Nanobody recognition of a thioesterase domain

An arginine projected from a β-strand of the target, a thioesterase domain-containing protein from Rhodobacterales, at the heart of the site addressed by a nanobody. Around it lay strands of mixed polar and nonpolar character, bordered by a short acidic loop. All structures and effects on binding described here were computed, and none was tested experimentally.

Target sequence: MSADKTGIAREFMDSIPQARALRLELLEVTDGAAVLRLPYDPEIVGDPETGVIHGGAVSTLMDSCCGTAVIAHPGNPGATATISLRIDYLRAAAPGQAVTARAECFHVTRSVAFVRATAHDDETGCPVAMATGTFTVEARQ

Starting nanobody sequence: QLQLVESGGGLVQAGGSMRLSCAASRNVDLDVAGWHRQAPGKQRELVAKILIRYLDYADSVKGRFTISRDNTKNTVYLQMNSLKVEDTAVYYCAAASGDDLEGYWGQGTQVTVSS

A model of the two together, with the target as the first chain:
């Protein structure tokens, strides 16, 4: 199999129904890191009066981004799944703006990958959410 | 505590160029960084951002401005070319480090473009 990390990351994201449903966009992938964007869509609004997107959409964005970072790690995991992801929601994302997450897989053992992520709207210095977590690591077949 | 200090602002003629710098006070990877601006009487707006290696720009500056980063100097740059009077604003640097998961803002530097 090719070592094309973009292709591997895209296949991984295509395997996640929730990432497809939210139309998550792969913006960047490097060794052990990924950037995904959640486009603003009125249909994912949690509060129609304010236009604020649902926290569950942010959660899906961050979980998908972390998993993509794991798949992109130089250790070349064949498959991964979420063990734990703790997300701290710091503020509502501004209505009308896309939310962009970046994630890093910063440590991998034989069976567990460790990740961290932040999510941002256009207000770069004020994250919408932050996360830490662990993912399974399985050898590529 | 991380501090961001902008420099390079000032007065420039329309059509000119200017480079802003944003230096971090300690050695940290600036995985998420951006430049924002606030014109008098207007809300602060995103000008450019970088996430890891992904670059994005406001439509009003695409093709004219370039954001870049030098982690060996803990510095983020904004190269501004073909400046317009409408670019007059206070420019703010913002950053978040992947290591500490916090966001930071600078104090701002004034850019004034005269016709």

Residues are numbered sequentially along each chain, without an antibody numbering scheme, which makes that arginine target R102. Each variant was built on the working design, the best one up to that point, and compared with it.

The first mutation, V32D, replaced a CDR1 valine that rested against target R102 and H120. Predicted binding was reduced, and the variant could not be placed reliably on the target. A carboxylate might seem a natural partner for arginine, but the result suggested that this spot preferred nonpolar contact.

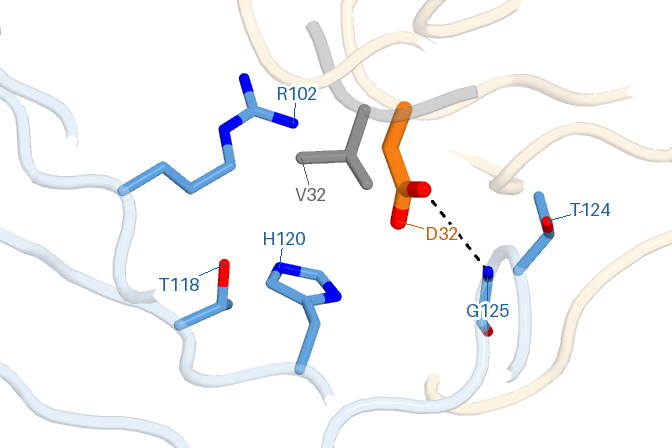
V32D beside target R102, H120 and T124, with the old side chain in gray, the new one in orange and target residues in blue. Here and below, any dashes link polar atoms that lie close in one sampled model; a bond that most other predictions lack is treated as absent in the text.

In CDR2, Y54W exchanged a tyrosine that lay against target L27 and hydrogen-bonded to target R37. This variant came out far behind in the prediction, with no dependable binding geometry. Tryptophan lacks the hydroxyl, and its larger ring may have fitted poorly.

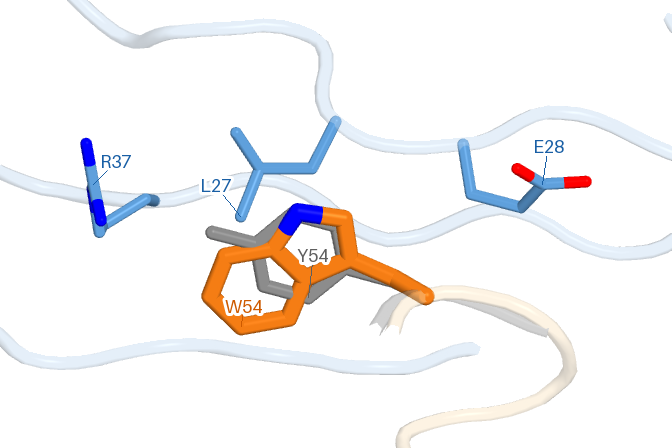
Y54W with target L27, E28 and R37.

Y54F removed only the hydroxyl from the same tyrosine, leaving the ring that met target L27. The modelled interaction got weaker, so the tyrosine stayed. Phenylalanine still touched L27 but could not hydrogen-bond to target R37, which pointed to a contribution from that bond.

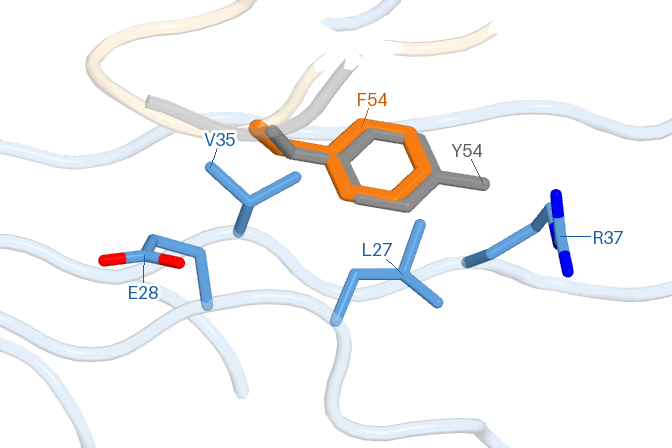
Y54F among target L27, V35 and R37.

G103A added a methyl group to a CDR3 glycine that just brushed target G125 and P127. The variant scored far below the working design and had no well-defined bound position. The methyl may have disturbed the local backbone or its approach to the target loop.

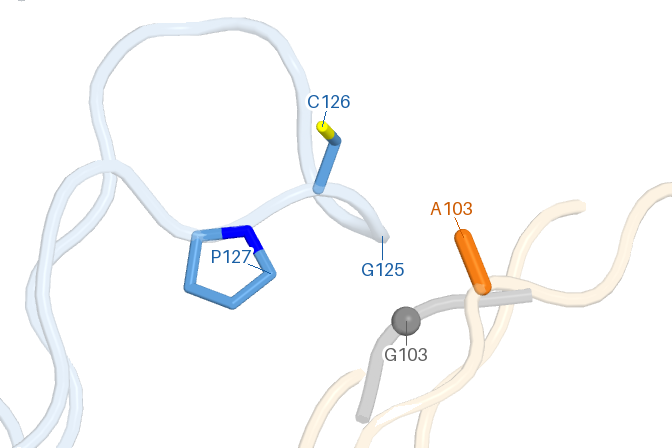
G103A next to target G125, C126 and P127.

Another CDR3 glycine, in marginal contact with target R102, was changed by G98A. Predicted binding was improved, and this variant became the working design. The alanine packed against target R116, while binder D31 gained packing with target R102 and binder I52 with target A33. The methyl probably filled a little free space, and it may also have stiffened CDR3.

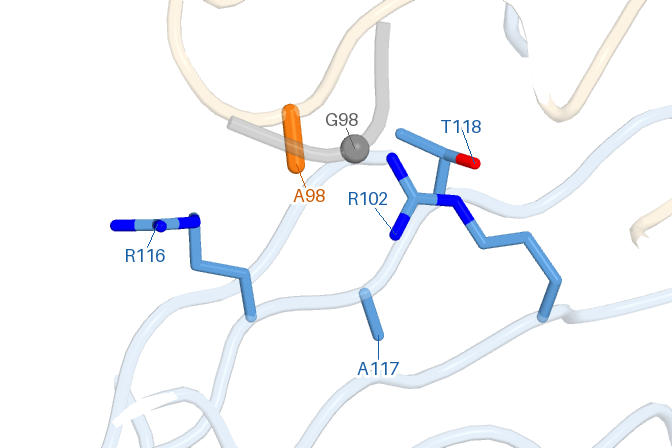
G98A near target R102, R116 and T118, with the previous binder superimposed on the new pose.

S97D, E102F and Y104L were then combined in CDR3. The original residues made only glancing contacts: the serine with target T118 and M130, the glutamate with target P127 and M130, and the tyrosine with target G125. The combination was predicted to be strongly deleterious. No reliable complex emerged, and the loss could not be assigned to any one mutation.

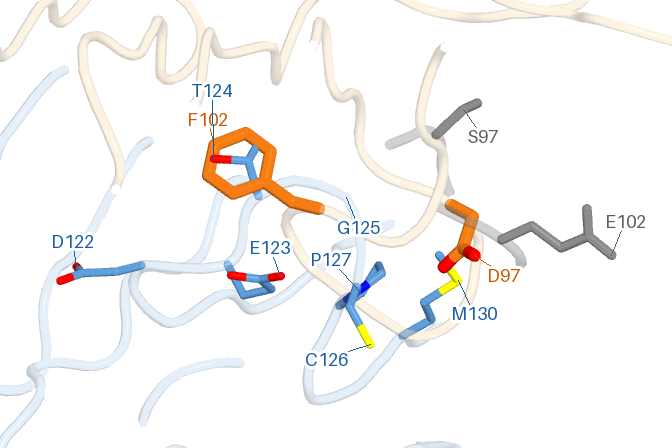
S97D and E102F near target residues D122 to P127 and M130, with the variant superimposed on the earlier design's pose.

V32L lengthened the valine that touched target R102 and H120. It fell far behind in the prediction, without a trustworthy pose. Hydrophobicity alone was apparently insufficient here, and the compact, β-branched shape of valine probably mattered.

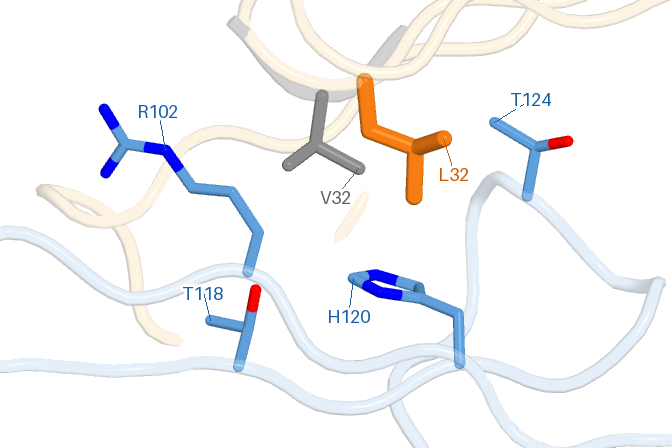
V32L with target R102, T118, H120 and T124.

V32H put an imidazole in place of the same valine, beside target R102 and H120. The variant scored below the working design. Histidine kept the contact with H120 but not with R102. Elsewhere, binder G103 gained a backbone hydrogen bond to target G125, and binder W105 lost its own bond to that residue. Valine, which was retained, seemed better shaped for the site.

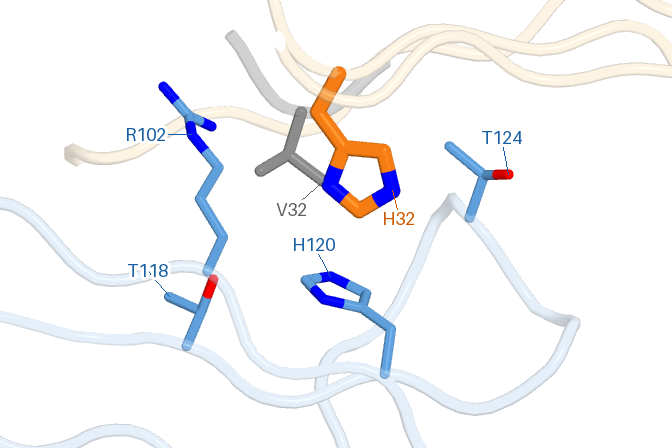
V32H with target R102, T118, H120 and T124.

The next variant carried D31T, G34Y and A96K. Binder D31 had packed against target R102 and formed a salt bridge with it, while the glycine grazed target T124 and the alanine grazed target H120, T124 and P127. Predicted binding was greatly reduced, and the bound arrangement became uncertain. Crowding near T124 by the larger side chains was a plausible cause, as was loss of the salt bridge, but these could not be separated.

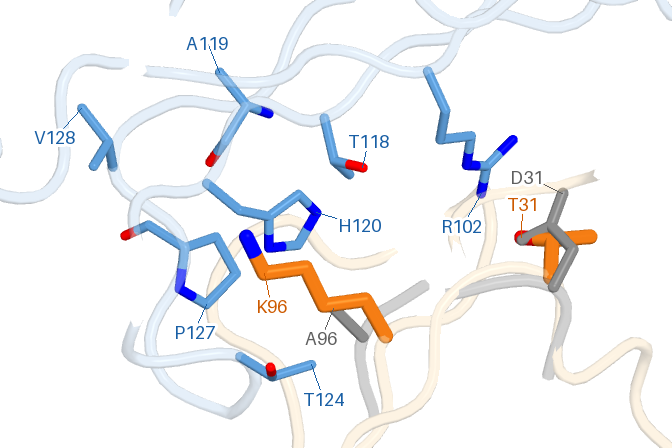
A96K and D31T near target R102, H120, T124 and P127, with the variant overlaid on the earlier design's pose.

G34N, Y54M and S97I together altered the glycine near target T124, the tyrosine engaging target L27 and R37, and the serine skirting target T118 and M130. The modelled interaction became much weaker, with no credible pose to inspect. Methionine could not have reproduced the tyrosine's hydroxyl bond, although either accompanying mutation might also have done harm.

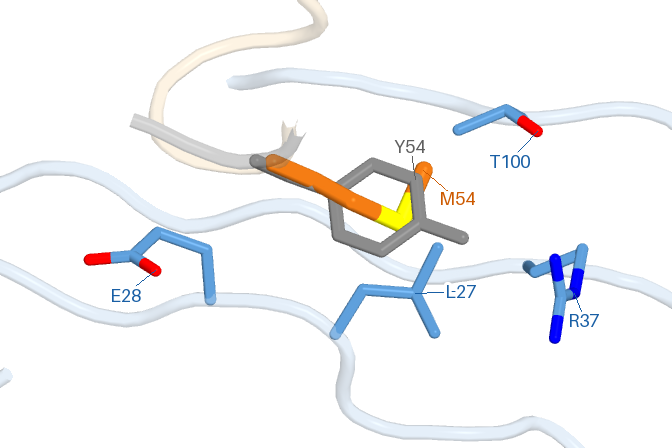
Y54M near target L27, E28, R37 and T100, with the variant overlaid on the earlier design's pose.

D31G, L51V and L101F changed a residue in each CDR. The aspartate had been paired with target R102, binder L51 had rested on target V35 and T100, and binder L101 on target M130. This variant came out ahead in the prediction, and all three mutations were carried forward. The glycine scarcely reached R102, the valine contacted V35 and R102, and the phenylalanine remained on M130. Binder K49 gained hydrogen bonds to target T100 and H120, and binder V32 traded its contact with R102 for one with target T124. Packing was lost between binder H36 and T124, and between binder I52 and target A33. The smaller side chains may have let the surfaces settle differently, offsetting the loss of the aspartate's salt bridge, but no single mutation could be credited.

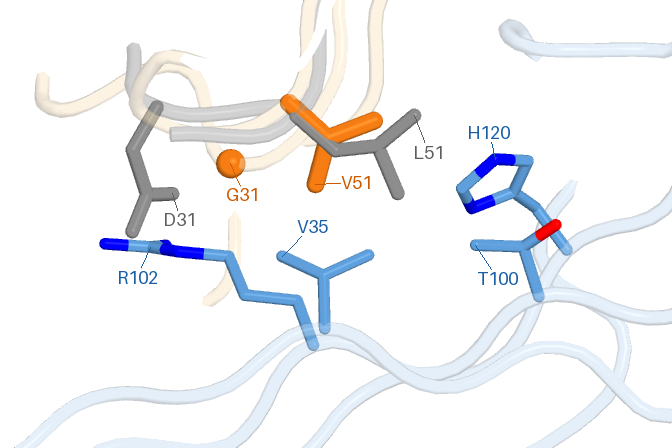
L51V and D31G with target V35, T100, R102 and H120.

Y104S shortened a CDR3 tyrosine that made only slight contact with target G125. The mutation was predicted to be beneficial and joined the working design. The serine formed a backbone-to-backbone hydrogen bond with G125, and binder F101 now also reached target T118. In exchange, binder R44 lost its salt bridge to target E123, and binder A96 its backbone bond to target T124. Because the new bond used main-chain atoms, the gain probably came from removing bulk and letting the backbones align.

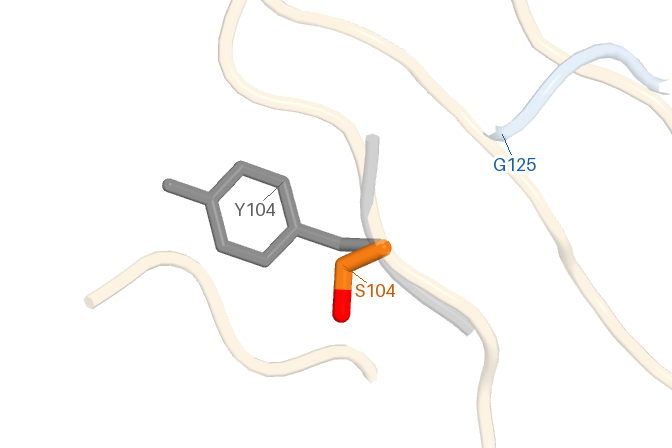
Y104S beside target G125.

Y54V placed a small aliphatic residue where the tyrosine met target L27 and R37. Predicted binding was reduced. The valine touched target L27 and V35 but offered no hydrogen bond to R37. Binder K49 swapped its bonds to target T100 and H120 for a salt bridge with target D122, binder R69 came near the like-charged target R102, and binder S104 lost its bond to target G125. As with phenylalanine, nonpolar contact seemed unable to replace the tyrosine's polar anchor.

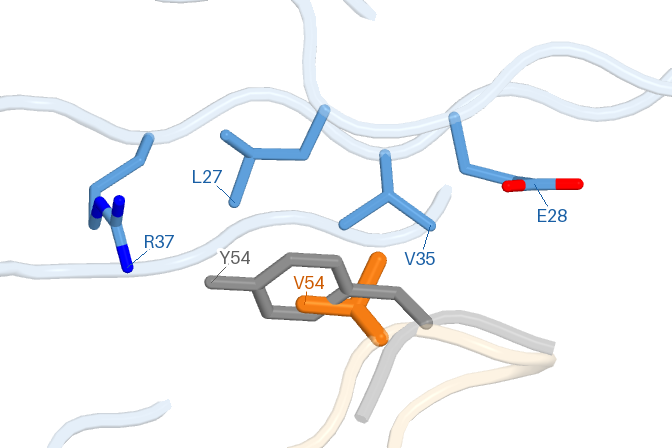
Y54V among target L27, E28, V35 and R37.

G31Y, A94T and A96L were introduced together. The glycine had lain just within reach of target R102, binder A94 had made a backbone hydrogen bond to target T124, and binder A96 had sat against target P127. The variant scored far below the working design. The tyrosine found no steady partner, the threonine bonded to T124 and touched target G125, and the leucine met target H120 and P127. Despite some new contacts elsewhere, the salt bridge from binder D29 to R102 disappeared, along with the contact of binder F101 with target T118 and the bond from binder S104 to G125. Extra bulk near the loop may have displaced the nanobody, though the individual effects were unresolved.

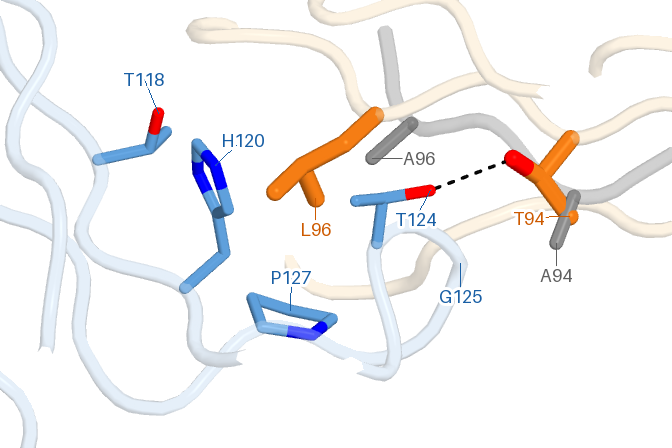
A96L and A94T with target H120, T124, G125 and P127.

G103A was made again in the updated working design, where the glycine lightly touched target G125. The modelled interaction got weaker, and glycine was kept. This time the alanine could be placed, against target G125 and P127. Binder R44 regained its salt bridge to target E123 and binder F101 reached target T132, but binder S104 lost its backbone bond to G125 and binder D99 approached the like-charged target E104. In both backgrounds, the methyl probably interfered with the fit of CDR3 along the loop.

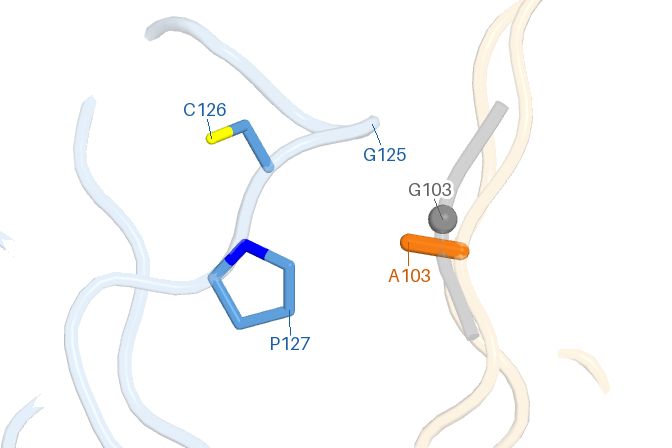
G103A alongside target G125, C126 and P127.

The best design overall carried D31G, L51V, G98A, L101F and Y104S. It came out far ahead of the starting nanobody in the prediction, and its interface was modelled with confidence.

Final nanobody sequence: QLQLVESGGGLVQAGGSMRLSCAASRNVDLGVAGWHRQAPGKQRELVAKIVIRYLDYADSVKGRFTISRDNTKNTVYLQMNSLKVEDTAVYYCAAASADDFEGSWGQGTQVTVSS

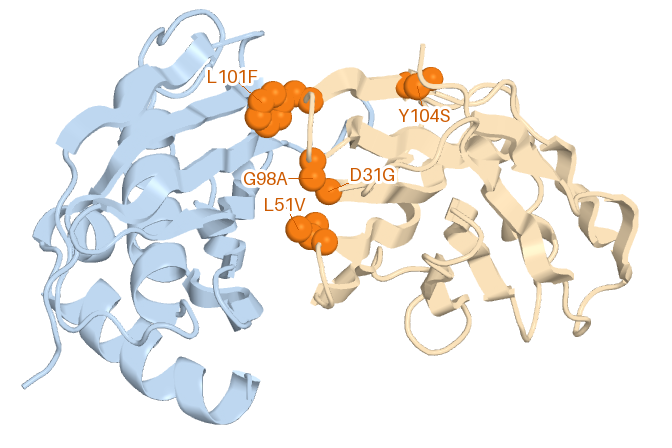
The final complex, with the target in pale blue, the binder in pale orange and side chains that differ from the start as orange spheres.

On the target's strands, the predictions favored a binder with tyrosine at position 54, its ring against target L27 and its hydroxyl available to target R37, and a compact valine at position 32 against target H120. Alanine was preferred to glycine at binder position 98, near target R116. In the final model, the nonpolar binder residues V51 and I52 covered target V35 and R102, and binder F101 covered target T118 and M130. Binder D29, D56 and D99 paired with target R102, R37 and R116, respectively, and binder K49 hydrogen-bonded to target T100 and H120, although these charged binder positions were never varied.

Along the target loop, flanked by binder framework residues H36, L46 and W105, the predictions favored small residues that allowed backbone hydrogen bonds to target T124 and G125. These were binder G103 and S104 and, on the less direct evidence of combined mutations, binder G34, A94 and A96. They disfavored replacing binder Y54 or V32 with any of the alternatives tried, and adding bulk against the loop, even where the larger side chain made new contacts.